Researcher: Which surface of the target, a BolA family transcriptional regulator, does this antibody Fv cover?

Target sequence: MVQPAAVEAAIQRAIPDAVVTVEDLTGGGDHLQVSVTSSAFSGLSRIRQHQMVYAALQQELASEAIHALALNTTVPADQPTD

Starting Fv: VH: QVQLQESGPGLVKPSETLSLTCTVSGGSINLDLYDYGWIRQPPGKGLEWIGSIYAGGRTSYNPSLKSRVTISVDTSKNQFSLKMNSMTAADTAVYYCARKPSIFAGNPSPDDDYYQAYWGQGTLVTVSS VL: QSALTQPPSVSGAPGQRVAISCTGSSAYISPTNLVHWYQQLPRTAPKLLIYGDEERPSGVPDRFSGSQSGTSASLVITGLQPEDEADYFCQSDPTATRGRVFGTGTKVTVL

Co-folded model of the target and the binder:
């Protein structure tokens, strides 16, 4: 079982500008849907974007704290409106 | 580069256990980066995943076969193996061992070899009395 | 019933374009479940042709391309060659099960 905030923090350590959303699909804390938006994904294929996130979560995946991970990666569409 | 080769008997009697070994050459077994598994193909039919071994020596099996399948690894011999109990004629197939990139490991510096999937040549296993 | 369905066969003349579909549910094909493609020449082991939706491994000609949208994926072969006559399988790694699922397979015939 892993805390959503810990997942977000791990991703942001490796991908500093990442905007991360974590959803627990089953309520058990080990089947997660994770969405990551970052400009670091620009120019990369989807599988390579996924690999950046998998690398950031290596410990949680190897220990099976995350048993199943549904990963969605996106590139920001335009300059930030903020 | 990396090569995989199946070995084991080509003929198994009904109700007996199949044992196959896959020998890896041209590189070492690395469960931190790769899944190693078994796939079979009945003559003239499609591919069926049997199971895989991955990080920490963990295994995942096809639910339809899970009760009679065991996959193991021997890193000192650079081999991984399949045991399948209670063989029947329906289990007659070409059996392949294979390596693919694992989702358990993000490789921070992947090369072309990391993204390759390597398969053995396959070995026909016939189940016949 | 198979989790990933492909047409049993497609055919084309040399130089033509053929497309092979692979369809499933969102459990097997989705933005989070990327599709891989294998080529199997007669009496040989399958060979990875496309991984992760659209990436070609080194050594695969650029006349092979992959794409996916919604719950479908497609392999396209342009400039069809006699050596492309083979069986083609899609494959996905469903995240809920840590499993591996192959499509029903498509025989490509070069006329």

Modeller: It covers a mostly helical stretch from Ser45 to Ser63, the loop containing Glu64 and His67, and the strand running to Asn72. Binder residues carry HC or LC for heavy or light chain, unprefixed residues are the target's, and numbering is sequential along each chain. All structures and effects here are computed predictions, not measurements.

Researcher: What does LC A96S do in CDR-L3?

Modeller: It is predicted to be tolerated, with no real change. Alanine grazes His31 and Ala68, while serine grazes His67 and Ala68. The added hydroxyl apparently finds no useful partner, and the starting design remains the current lead.

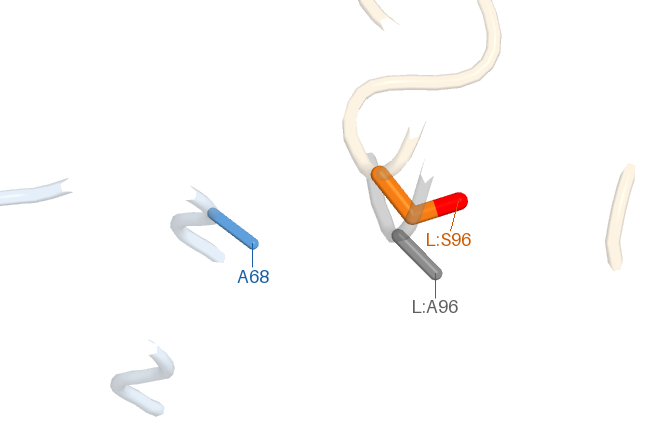
LC A96S near target Ala68, with the old side chain gray, the new one orange and target residues blue. Dashes in these pictures mark polar contacts in a single prediction; a bond that most other predictions lack is treated as absent in the text.

Researcher: What about HC Y115R with LC P31K/G52F?

Modeller: This variant is predicted to be damaging. HC Tyr115 in CDR-H3 lies against Arg48 and Gln51 and hydrogen-bonds to the former, LC Pro31 in CDR-L1 brushes Arg46 and nearby residues, and LC Gly52 skims Ile47. Afterwards, no reliable pose emerges. New positive charges may repel the arginines, or phenylalanine may crowd Ile47.

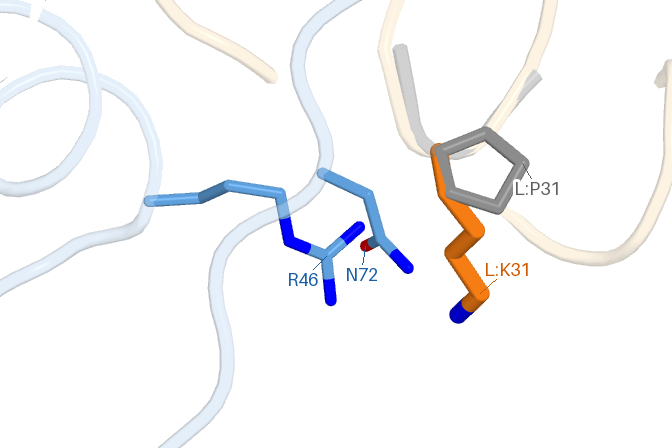
LC P31K laid onto the earlier design's pose, with target Arg46 and Asn72.

Researcher: And HC K100L/I103P/Q116I, all in CDR-H3?

Modeller: The trio is predicted to be advantageous and becomes the current lead. HC positions 100 and 116 have no lasting target contact before or after, and HC Pro103 only grazes Tyr54, where isoleucine packed. Elsewhere, HC Arg58 gains hydrogen bonds to the Leu61 and His67 backbones and HC Pro108 settles against Gln51, though LC Glu55 stops packing against Ser45. The loop may be reshaped, but no single substitution can be credited.

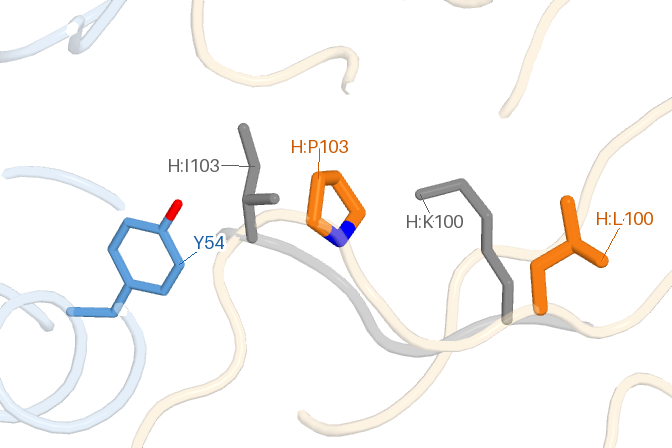
HC I103P and K100L with target Tyr54.

Researcher: How does HC A105G fare in the same loop?

Modeller: It is predicted to be damaging. Alanine lightly touches Gln51 and Tyr54, whereas glycine just reaches Gln58. HC Pro108 loses its packing with Gln51, HC Tyr115 loses a hydrogen bond to it, and LC Arg98 replaces HC Arg58 at the His67 backbone. Glycine's flexibility may loosen the loop.

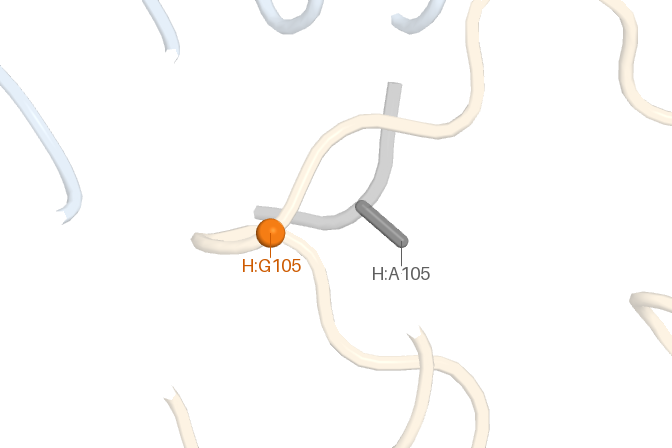
HC A105G, with no target residue close enough to draw.

Researcher: What happens with HC A55S/F104Q plus LC P31A?

Modeller: Together they are predicted to be damaging. In the current lead, HC Phe104 rests against Tyr54 and Leu61, while HC Ala55 and LC Pro31 make only glancing contacts. The variant cannot be placed confidently. Trading an aromatic ring for a polar amide on a hydrophobic patch is a plausible cause.

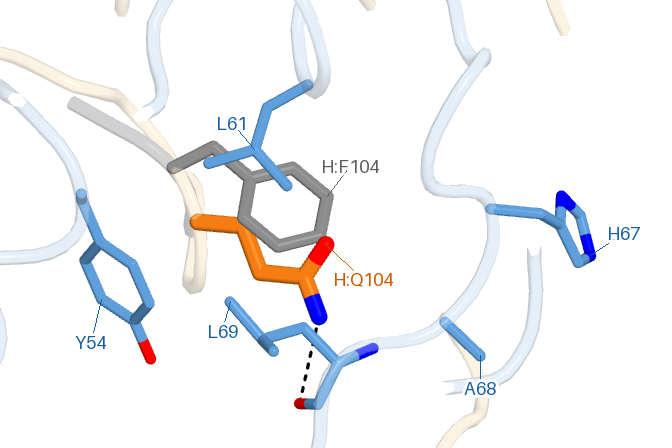
HC F104Q with target Tyr54, Leu61, His67, Ala68 and Leu69.

Researcher: And the framework substitution LC Y51T?

Modeller: Threonine there is predicted to be damaging. Tyrosine packs against Ile47, which the shorter side chain scarcely reaches, probably leaving that nonpolar surface less covered. HC Arg58 also loses its His67 backbone bond, and HC Pro108 its packing with Gln51.

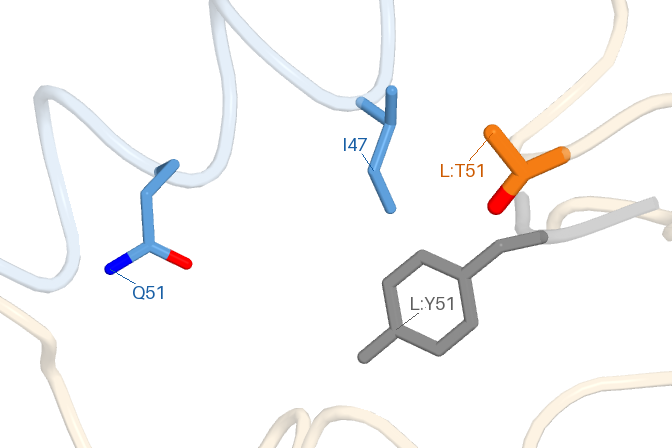
LC Y51T with target Ile47 and Gln51.

Researcher: What does HC A55S/F104Q do by itself?

Modeller: The pair is predicted to be damaging even without LC P31A. HC Gln104 leaves Tyr54 and Leu61, hydrogen-bonds to the Ile66 backbone and lies against Ile66 and His67. HC Ser55 grazes Glu64 instead of Ala62. The pose shifts, HC Arg58 exchanges its backbone bonds for other contacts with His67, and HC Asp32 approaches the like-charged Glu64. The new polar contacts seem a poor replacement for hydrophobic packing.

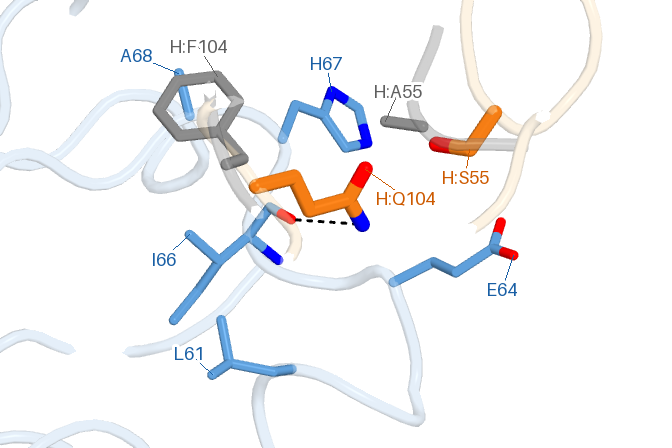
HC A55S/F104Q, with the old binder laid onto the new pose, near target Leu61, Glu64, Ile66 and His67.

Researcher: How about leucines, as in HC F104L/Y115L?

Modeller: They are predicted to be damaging as a pair. HC Leu104 keeps Tyr54 but loses Leu61. HC Leu115 only brushes Arg48 and Gln51, giving up tyrosine's packing and hydrogen bond, and HC Arg58 loses its backbone bonds. Hydrophobicity alone may not replace the reach of the rings.

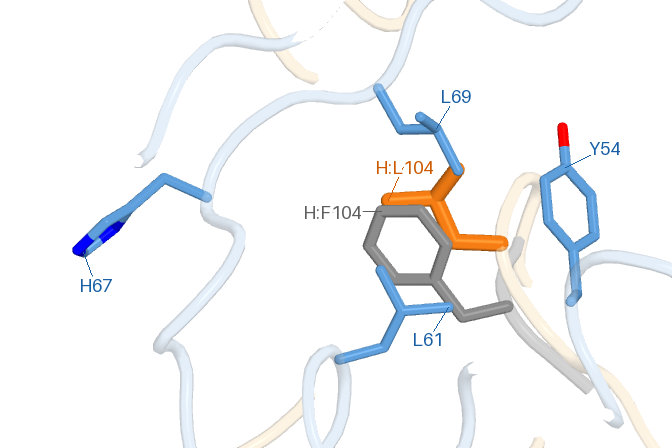
HC F104L with target Tyr54, Leu61, His67 and Leu69.

Researcher: What comes of HC N107S/P108F in CDR-H3?

Modeller: That change is predicted to be damaging. HC Asn107 shares a backbone-to-backbone hydrogen bond with Gln51 and rests on Ala55, while HC Pro108 lies against Gln51. The variant has no dependable pose, perhaps because replacing rigid proline with bulky phenylalanine disturbs the loop's fit along the helix.

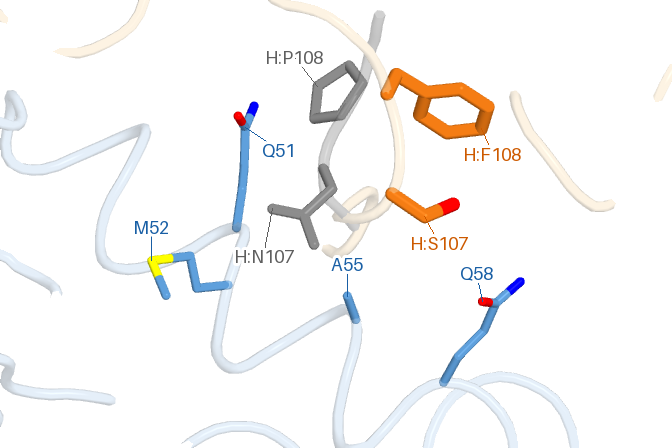
HC N107S/P108F with target Gln51, Met52, Ala55 and Gln58.

Researcher: And HC Y114F with LC D53K?

Modeller: The combination is predicted to be severely damaging. LC Asp53 in CDR-L2 packs against Arg46, forms a salt bridge with it and hydrogen-bonds to its backbone, whereas HC Tyr114 merely grazes Gln51. No credible pose remains. Charge reversal beside Arg46 is the likelier cause, though it is not isolated.

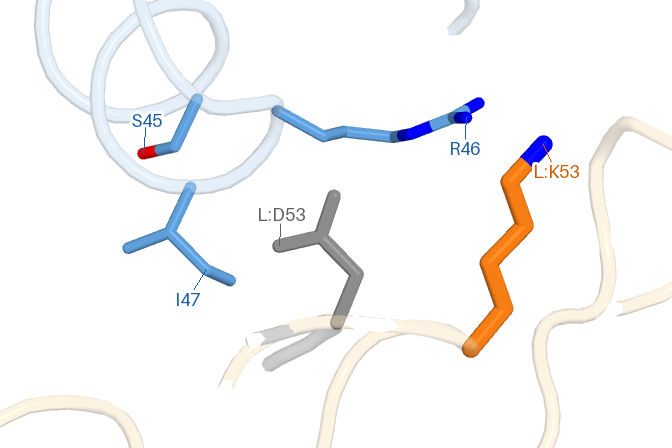
LC D53K with target Ser45, Arg46 and Ile47.

Researcher: What about HC Y114M with LC P31S?

Modeller: This is predicted to be tolerated, and the current lead stays unchanged. Methionine drops the faint Gln51 contact. Serine, like proline, skims Arg46, His50 and Leu71, and it also reaches Asn72. HC Arg58 loses its backbone bonds while LC Arg98 engages His67, which may compensate.

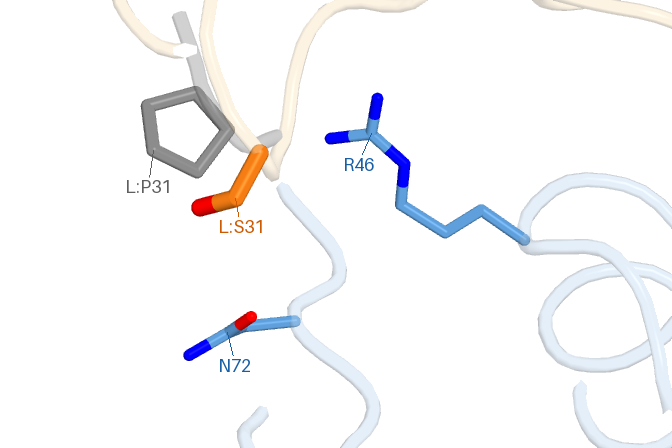
LC P31S with target Arg46 and Asn72.

Researcher: How does HC F104P with LC P31R compare?

Modeller: It is predicted to be strongly damaging, and the complex cannot be modelled with confidence. Proline removes the ring that covers Tyr54 and Leu61, while arginine puts a long, positive side chain near Arg46. Either could be responsible.

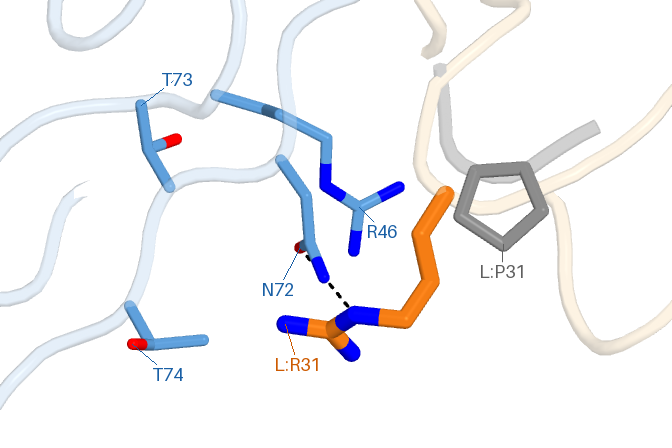
LC P31R with target Arg46, Asn72, Thr73 and Thr74.

Researcher: And HC R58Q with LC L34M/D53T?

Modeller: These substitutions are predicted to be damaging together. HC Gln58 in CDR-H2 only brushes Ala62 and Glu64, losing arginine's Glu64 salt bridge and backbone bonds. LC Thr53 hydrogen-bonds to Arg46 but cannot pair with its charge, while LC Met34 preserves leucine's packing against Arg46, Ile47 and His50. LC Glu55 also loses its salt bridge with Arg48. The lost charge pairs probably outweigh gains such as HC Tyr115 meeting Ile47.

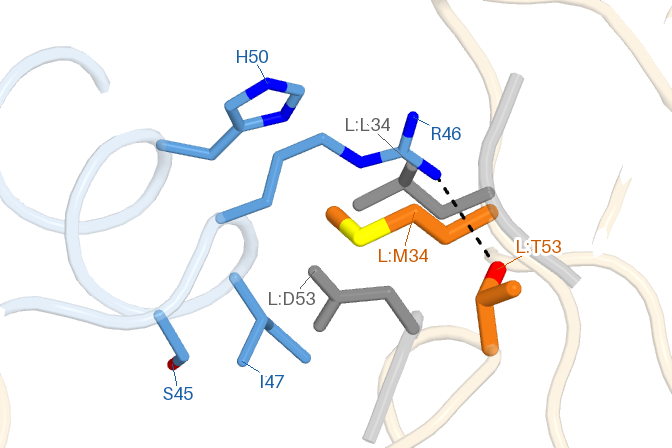
LC L34M/D53T with target Ser45, Arg46, Ile47 and His50.

Researcher: What does LC P31A do alone?

Modeller: It is predicted to be advantageous and joins the current lead. Alanine grazes Arg46, His50 and Leu71 just as proline does, so the contacts do not explain the gain. Its earlier grouping with HC A55S/F104Q shows how a combination can hide a useful substitution.

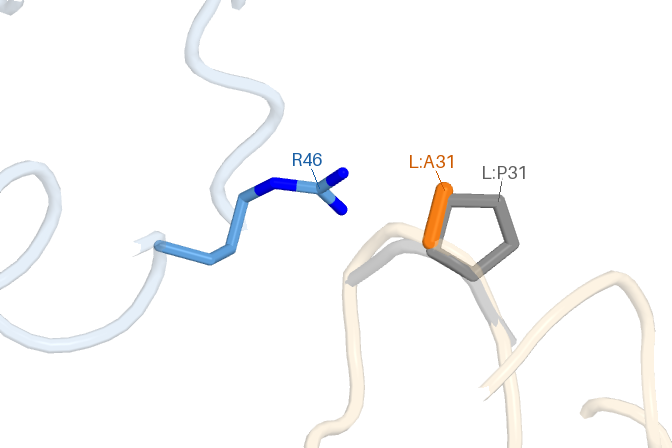
LC P31A with target Arg46.

Researcher: How about LC D53W?

Modeller: Tryptophan is predicted to be severely damaging. Although LC Asp53 only lightly touches Arg46 in the current lead, the variant has no reliable pose. The large ring may not fit, and it removes a negative charge beside a basic patch.

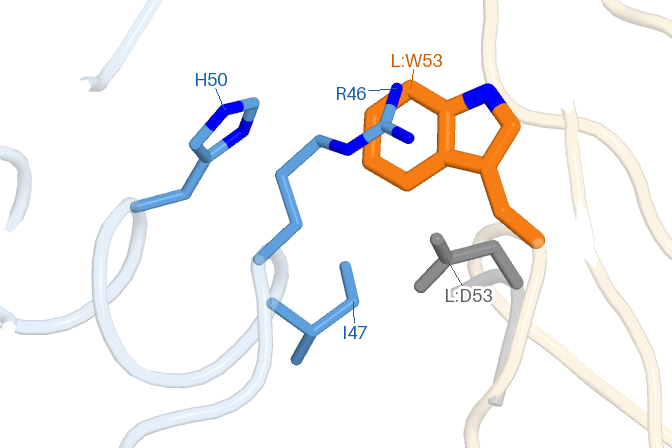
LC D53W with target Arg46, Ile47 and His50.

Researcher: What happens with HC L33Y/S60Y?

Modeller: The pair is predicted to be strongly advantageous and is carried forward. Where serine had no steady contact, HC Tyr60 lies against Glu64 and hydrogen-bonds to it. HC position 33 in CDR-H1 has no lasting contact either way. HC Arg58 trades its Glu64 salt bridge and His67 bond for backbone bonds to Ala62 and Ser63 and packing against Ser63, while HC Phe104 loses Leu61. HC Tyr60 seems the likelier contributor, but neither substitution appears alone.

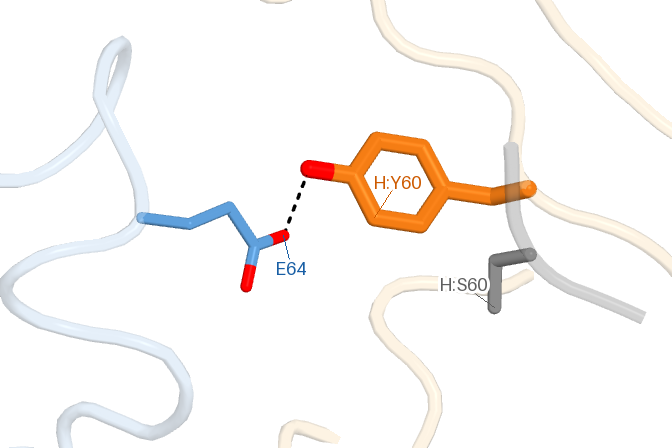
HC S60Y with target Glu64.

Researcher: Which design is best overall?

Modeller: The one carrying HC L33Y/S60Y/K100L/I103P/Q116I and LC P31A. Its modelled interface is confident and far better than the starting one.

Final Fv: VH: QVQLQESGPGLVKPSETLSLTCTVSGGSINLDYYDYGWIRQPPGKGLEWIGSIYAGGRTYYNPSLKSRVTISVDTSKNQFSLKMNSMTAADTAVYYCARLPSPFAGNPSPDDDYYIAYWGQGTLVTVSS VL: QSALTQPPSVSGAPGQRVAISCTGSSAYISATNLVHWYQQLPRTAPKLLIYGDEERPSGVPDRFSGSQSGTSASLVITGLQPEDEADYFCQSDPTATRGRVFGTGTKVTVL

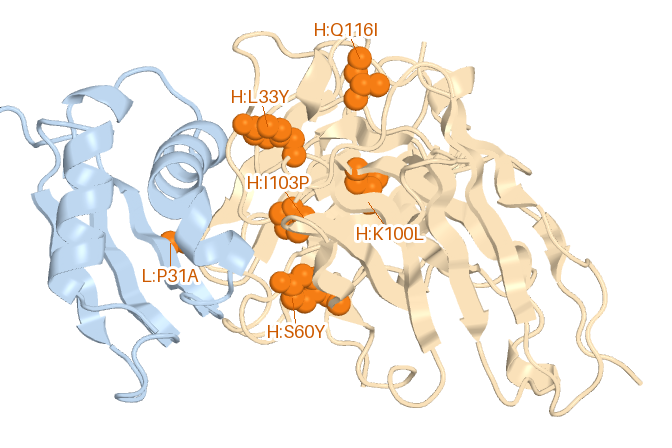
The whole final complex, with the target pale blue, the binder pale orange and side chains that differ from the start as orange spheres.

Researcher: What does this target want from a binder?

Modeller: Around Arg46, Ile47 and Arg48, the predictions favor nonpolar packing from LC Leu34 and LC Tyr51, bordered by acids: LC Asp53 near Arg46, with LC Glu55 and HC Asp112 pairing with Arg48. Along the helix they favor aromatics, with HC Phe104 on Tyr54 and HC Tyr115 on Arg48 and Gln51, and keeping HC Asn107 and HC Pro108. The Glu64 loop suits long hydrogen-bond donors, namely HC Arg58, HC Tyr60 and LC Arg98. LC Thr32 holds the strand at Ala70 and Leu71, with alanine preferred at neighbouring LC position 31.

The predictions argue against tryptophan at LC position 53, shortening LC Tyr51 and glycine at HC position 105. On the weaker evidence of combined substitutions, they also disfavor adding positive charge near the target's arginines and losing the rings of HC Phe104 and HC Tyr115.